User: What surface does this nanobody cover on its target, 2-amino-4-hydroxy-6-hydroxymethyldihydropteridine diphosphokinase from Actinomycetota?

Target: MSNGPFDIDVDTLGNMRPISKVVFSFGSNQGDSPAILTRAVEVLAETPDLIVVDVSPVYQTPFQGDGPEQDDYLNLVVLAESTLEPMTLLDRAFAIEESFGRERTVPNGPRTLDIDIIMVGKRTSEEDIELPHPRAHERAFVLVPWLDIDPTGEIAGAGPIAELVKHVDRTGVIRRDDIVIANPGRR

Starting binder: QVQLVESGGALVQPGGSLRLSCAASGFTISLYRMRWYRQAPGKEREWVAYIIGSRGSTSYEDSVKGRFTISRDDARNTVYLQMNSLKPEDTAVYYCAKDDGLNGDIEGFSWGQGTQVTVSS

Backbone model:
């Protein structure tokens, strides 16, 4: 049975399972991106032992990859609480991404949805899942939406996101209040 | 100390087959999007295939679908690219990559040194 924020579950062996704050970054730049992001957040919220706490405003950000010109990204951040291990969270994120990759109608696109784990509690790792994500502190499309819903958020080893955001390039990062993606756990 | 070491590149005739290997160390390949890219002389790197997730789901660039197969051996921490029905257009240096970039930012990828594949008569 899921508990509210900051509660601790007890597993079948009577051990305490810590509840961790999890930060996800979602991005989409192909297809009906608002619909893709809406559905992806809903599917994430269906994950056992995971509660979506908040969903950030949507931001439009410039594509900066290689290759031919592509549409801008729509990005958002999801705050969650979970007792799941980082590998289970990652496997869930990949499963969600895969479900949208096979529904595109445009050839040559690698995928229409990116879900990245930014942090899991205060965990740090470089050998398995890299936590915190090693480049999140440099990316406005992560920090800006995250700050909107978590003004006291921090990245281990890099510091408060309120300070980090002052040092990233925000050029072309535009809040899209016309695109609303609700927290499914609210209703 | 992430390392990716590609091998198996060779000179092969059109219509031939080749299997590339990418031996990974310093991380567990099933926890990341693992990709093959290729780069012909004077061209930008282009995506070829990826394999992701604990179930090993795969995807391919259109021009290689049906001819190339990406796979992996989790016990050996190695990714493969089986290339069949090779064409001169497949001539390139082939790179293995660990994808941990945000929004597809390939500067966040870890890359191997590459292995040369040449398809010519």
């Amino acid at each position: 049975m899921s508990n509210g924020p900051f509660d601790i579950d007890v597993d079948t062996l009577g051990n305490m399972r810590p509840i961790s704050k999890v930060v996800f970054s979602f991005g989409s730049n192909q297809g009906d991106s608002p619909a893709i992001l809406t559905r992806a957040v809903e599917v994430l919220a269906e994950t056992p032992d995971l509660i979506v706490v908040d969903v950030s405003p949507v931001y439009q950000t410039p594509f900066q990859g290689d290759g031919p010109e592509q549409d801008d990204y729509l990005n958002l951040v999801v705050l969650a609480e979970s007792t799941l291990e980082p590998m289970t969270l990652l496997d869930r994120a990949f499963a969600i991404e895969e479900s949208f990759g096979r529904e595109r109608t445009v050839p040559n696109g690698p995928r229409t949805l990116d879900i990245d784990i930014i942090m899991v509690g205060k965990r740090t790792s470089e050998e398995d899942i890299e936590l915190p994500h090693p480049r999140a502190h440099e990316r406005a499309f992560v920090l800006v939406p995250w700050l909107d819903i978590d003004p006291t958020g921090e990245i281990a080893g890099a510091g408060p996101i309120a300070e980090l955001v002052k040092h990233v390039d925000r050029t072309g990062v535009i809040r899209r209040d016309d695109i609303v993606i609700a927290n499914p756990g609210r209703r | 100390q992430v390392q990716l070491v590609e091998s198996g590149g060779a000179l092969v005739q059109p219509g031939g087959s080749l299997r590339l290997s990418c031996a990974a160390s310093g991380f567990t390949i099933s926890l990341y999007r693992m990709r093959w890219y290729r780069q012909a002389p004077g061209k930008e790197r282009e995506w070829v295939a990826y394999i992701i997730g604990s179930r090993g789901s795969t995807s391919y660039e259109d021009s290689v679908k049906g001819r190339f197969t990406i796979s992996r051996d989790d016990a050996r921490n190695t990714v493969y690219l089986q290339m069949n029905s090779l064409k001169p257009e497949d001539t390139a240096v082939y790179y293995c990559a660990k994808d941990d970039g945000l929004n597809g930012d390939i500067e966040g990828f870890s890359w191997g040194q590459g292995t040369q594949v040449t398809v010519s008569s």

Reply: CDR1 and CDR2 cover the target's helical face around D91, F94, E97 and E98, while CDR3 reaches its Y73, H133 and F141. Numbering is sequential along each chain, without an antibody scheme. All structures and effects here are predictions, untested by experiment.

User: Would you expect L31I to destabilise the complex?

Reply: Yes, it is likely destabilised. In CDR1, L31 rests against the target's M87, L90 and D128. Isoleucine branches closer to the backbone and gives no reliable pose here, leaving the cause unclear.

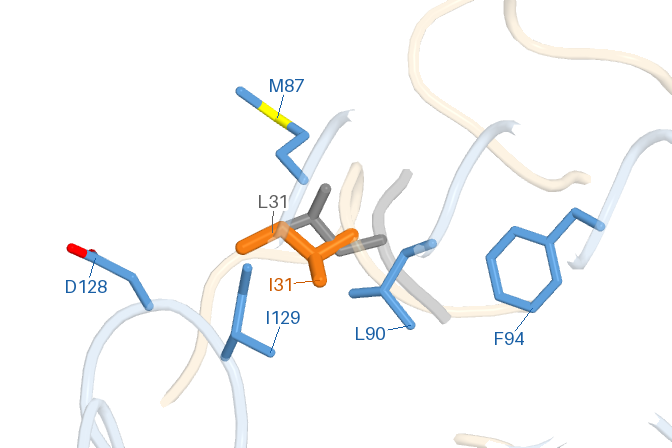
L31I, with the old side chain gray, the new one orange, and target residues including M87, L90 and D128 blue. Throughout, dashed lines are the polar contacts of just the one model drawn; only those that persist from model to model count as bonds in the text.

User: N103H would impair recognition of the target. True?

Reply: True, predicted recognition suffers. In CDR3, N103 hydrogen-bonds to target Y73 and N75 and lies against Y73 and F141. Histidine keeps these partners and adds target S25, F26, G27 and D114, while binder Y32 loses its bond to target E130. The extra contacts bring no benefit.

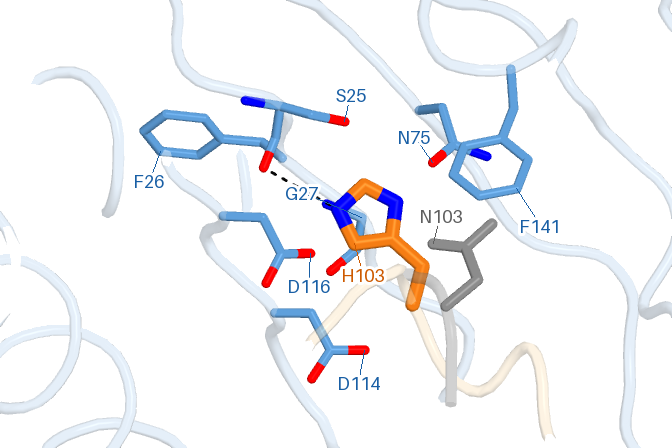
N103H among target S25, G27, N75 and F141.

User: Determine whether binding rises after N103L.

Reply: No, predicted binding falls sharply, with no dependable pose. Leucine is close to asparagine in size but lacks the amide, suggesting that the hydrogen bond to target N75 matters.

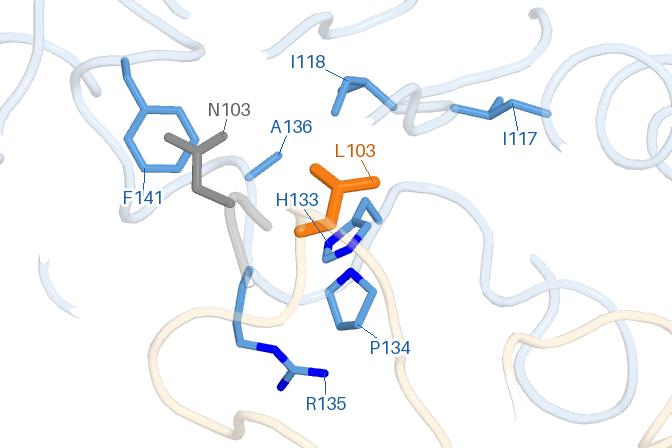
N103L laid onto the earlier pose, near target H133, R135 and F141.

User: What's the verdict on N103D?

Reply: Unfavourable, with weaker predicted binding and an uncertain pose. Aspartate keeps the shape but adds charge. Together, these substitutions suggest that the site by target N75 prefers a small, neutral, polar group.

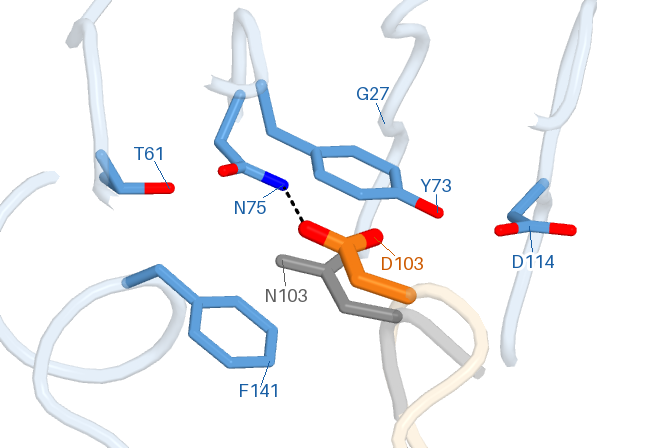
N103D beside target Y73, N75 and D114.

User: Could Y50F give the binder a tighter hold?

Reply: No, the modelled hold stays similar. Y50 in CDR2 has no steady partner. Without the hydroxyl, the ring meets target P110, but binder Y32 loses its bond to the backbone of target E130.

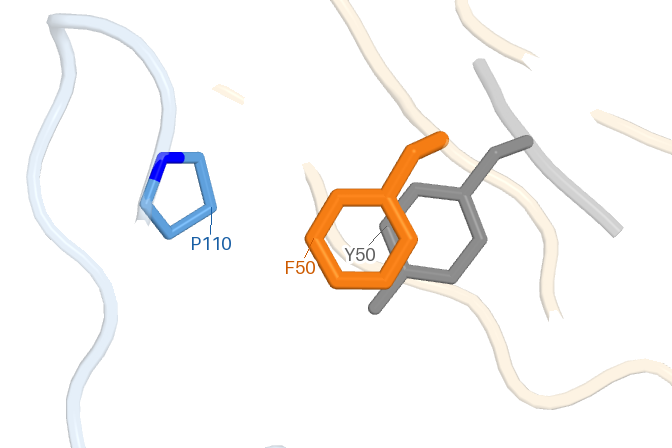
Y50F with target P110.

User: Would you expect Y32T to destabilise the complex?

Reply: No, stability likely stays the same. Y32 in CDR1 hydrogen-bonds to the target backbone at D128 and E130, whereas the shorter threonine only grazes target F94. A new contact between binder W47 and target P107 may compensate.

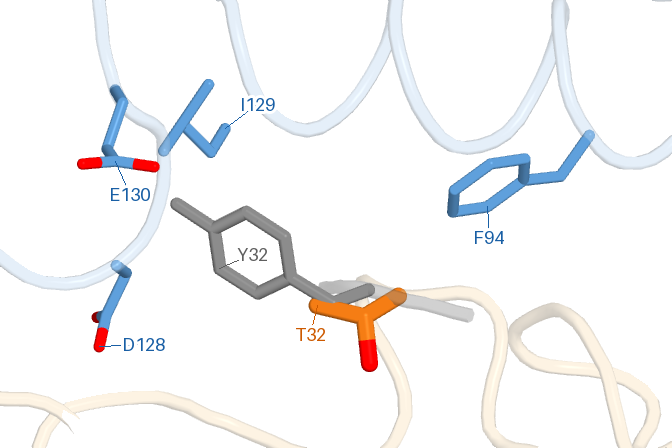
Y32T near target F94, D128 and E130.

User: G101V would impair recognition. True?

Reply: True, predicted recognition is badly impaired. G101 in CDR3 just brushes target D116, and the valine mutant cannot be placed confidently. The loop may need glycine's small size or backbone freedom.

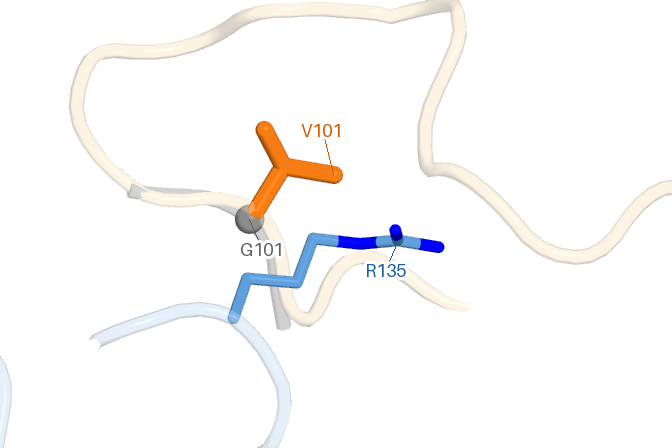
G101V beside target R135.

User: Determine whether binding rises after R33K.

Reply: No, it is predicted to fall. R33 in CDR1 forms salt bridges with target E97 and D116 and bonds to the backbone of target I115. Lysine keeps the E97 bridge and the packing against target F94 but loses the other two links, probably because one amine cannot serve as many partners as arginine's guanidinium.

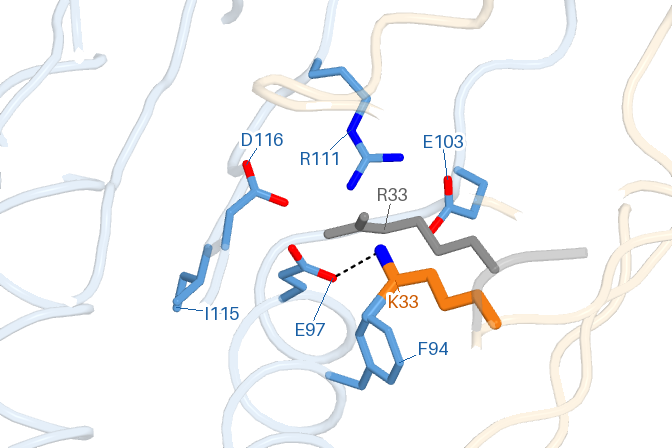
R33K among target F94, E97, I115 and D116.

User: What's the verdict on G53F?

Reply: Unfavourable, with much weaker predicted binding. G53 in CDR2 lightly touches target D91 and F94. Phenylalanine yields no trustworthy pose, perhaps because its ring is too bulky beside this helix.

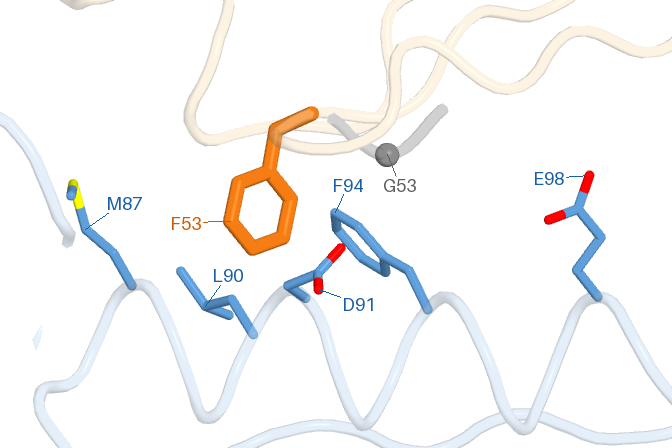
G53F near target L90, D91 and F94.

User: Could G53V give a tighter hold?

Reply: Yes, a tighter hold is predicted, and this mutant becomes the current lead. Valine itself makes no steady target contact, but binder R55 now pairs with target D91 and lies against F94 and A95, suggesting a repositioned loop. This comes despite binder R33 losing target F94 and I115, and Y32 losing its bond to the target's E130 backbone.

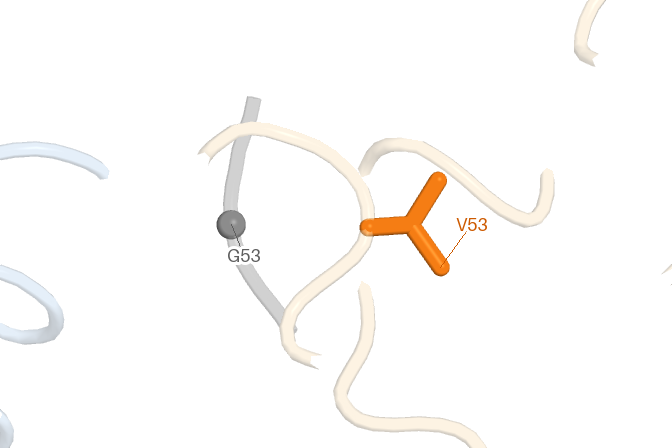
G53V, with the old binder laid onto the new pose.

User: Would you expect R55I to destabilise that complex?

Reply: No, it is likely stabilised, and R55I joins the current lead. This CDR2 position gives up salt bridges to target D91 and E98 and contact with A95, and isoleucine settles against D91 and F94. Binder R33 and Y50 take over target E98. Both that exchange and the nonpolar fit at F94 may help.

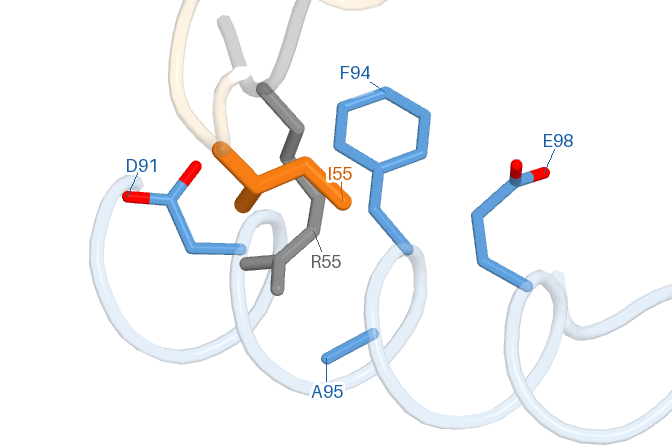
R55I beside target D91, F94, A95 and E98.

User: G56T would impair recognition. True?

Reply: Not true; predicted recognition stays steady. Neither residue at this CDR2 position has a lasting target contact, and the current lead keeps glycine.

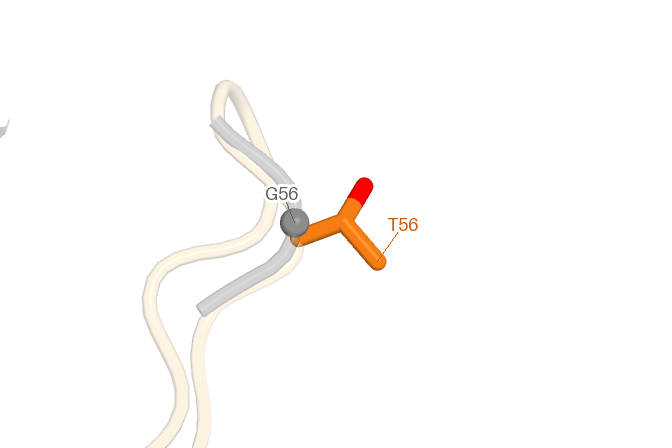
G56T, with no target residue close enough to draw.

User: Determine whether binding rises after I55V.

Reply: No, computed binding falls steeply, and no reliable pose emerges. Valine is just one carbon smaller, so isoleucine's reach toward target D91 and F94 may be important.

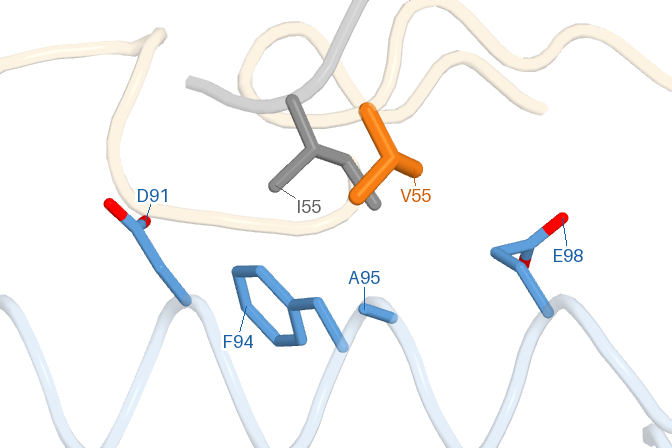
I55V near target D91 and F94.

User: What's the verdict on D100N?

Reply: Favourable: predicted binding improves, and the current lead takes on D100N. In CDR3, D100 forms a salt bridge with target R135 but sits near the negative target E130. Neutral asparagine plausibly relieves that repulsion, losing the R135 links but keeping a backbone bond to target H133. Binder D105 picks up R135, while binder L102 gains a backbone bond to target D116 and loses contact with target R139.

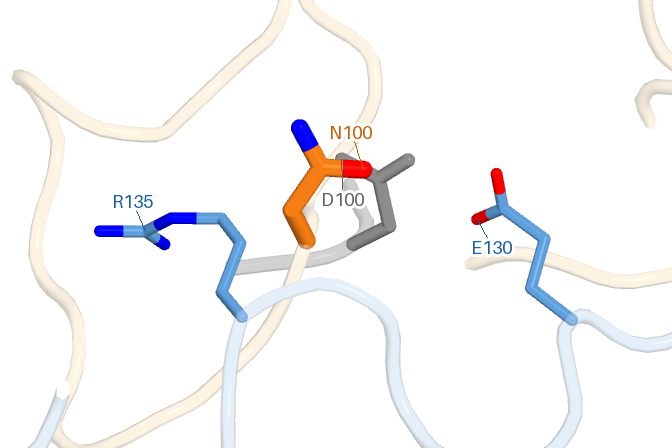
D100N with target E130 and R135.

User: Could L31I tighten the hold of the current lead?

Reply: No, the expected hold stays similar, so leucine remains. Both residues contact target M87, D128 and I129. New hydrogen bonds to target E130 and H133 may offset lost framework contacts with target P107 and N108. This substitution is harmful in the starting binder, so its effect depends on context.

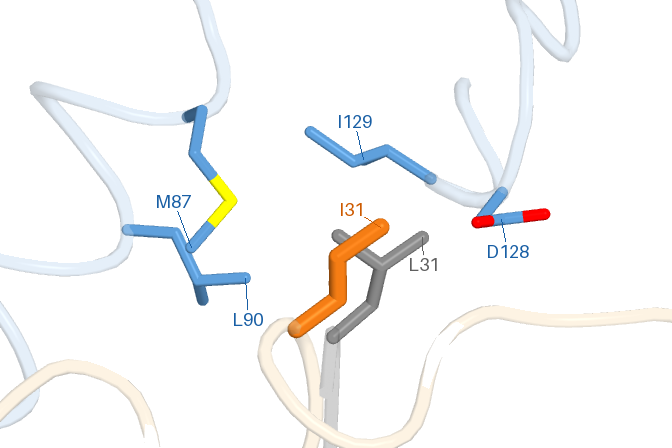
L31I among target M87, D128 and I129.

User: Would you expect R35D to destabilise the complex?

Reply: Yes, it is likely much less stable. R35 in CDR1 sits near the similarly charged target R111, yet aspartate forms no bridge there and only skims target R104. Binder R33 also loses target E98 and ends up near the positive target R102, which may contribute.

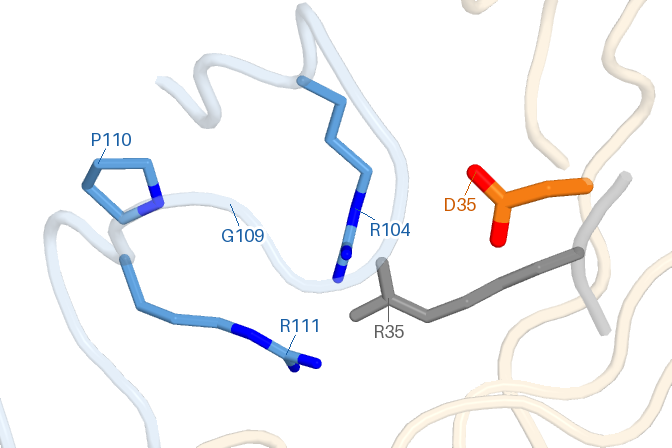
R35D near target R104 and R111.

User: R33D would impair recognition. True?

Reply: True, predicted recognition is severely impaired. Aspartate trades salt bridges with target E97 and E98 for ones with target R102 and R104, and the pose shifts. New contacts form with target E130 and N108, but binder L31, Y37 and E46 lose links to target I129, N108 and P107, respectively. Arginine appears to anchor the binder on the acidic helix.

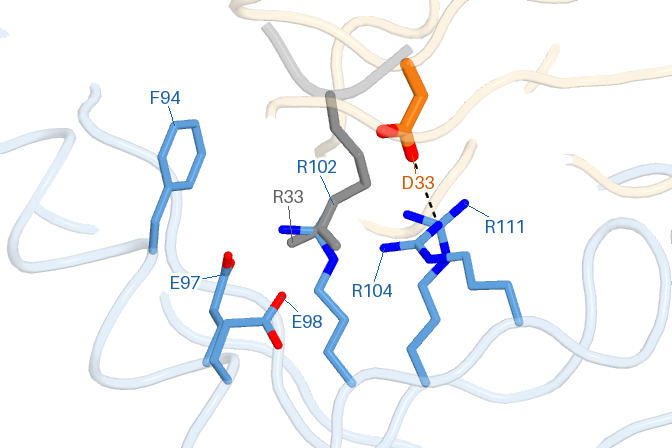
R33D among target E97, E98, R102 and R104.

User: Which design is best overall?

Reply: G53V+R55I+D100N is predicted to bind far better than the starting nanobody, with moderate confidence in its interface.

Final binder: QVQLVESGGALVQPGGSLRLSCAASGFTISLYRMRWYRQAPGKEREWVAYIIVSIGSTSYEDSVKGRFTISRDDARNTVYLQMNSLKPEDTAVYYCAKDNGLNGDIEGFSWGQGTQVTVSS

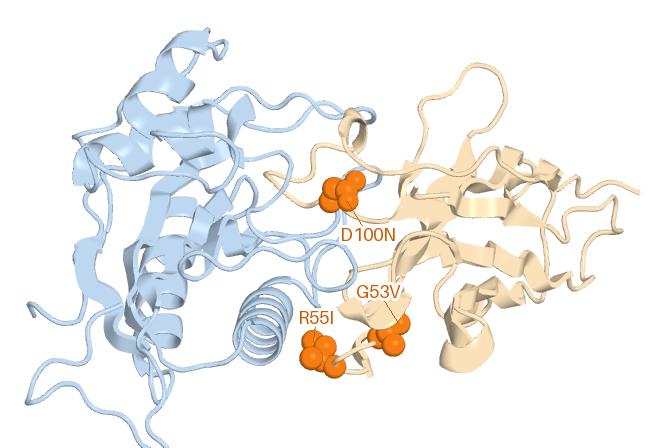
The whole complex, with the target pale blue, the binder pale orange and the G53V+R55I+D100N side chains as orange spheres.

User: What does this target want from a binder?

Reply: Along the target's helix, the predictions favour arginine at binder position 33 for E97 and E98, isoleucine at 55 against D91 and F94, and valine at 53, apparently to shape the loop. In CDR3, they favour neutral asparagine at 100 near target E130, glycine at 101, and asparagine at 103 for target N75. Binder L102 supplies nonpolar packing, while K98, D99 and D105 pair with opposite charges on the target.

They disfavour aspartate at binder positions 33 and 35, lysine at 33, phenylalanine at 53, valine at 55 or 101, and histidine, leucine or aspartate at 103.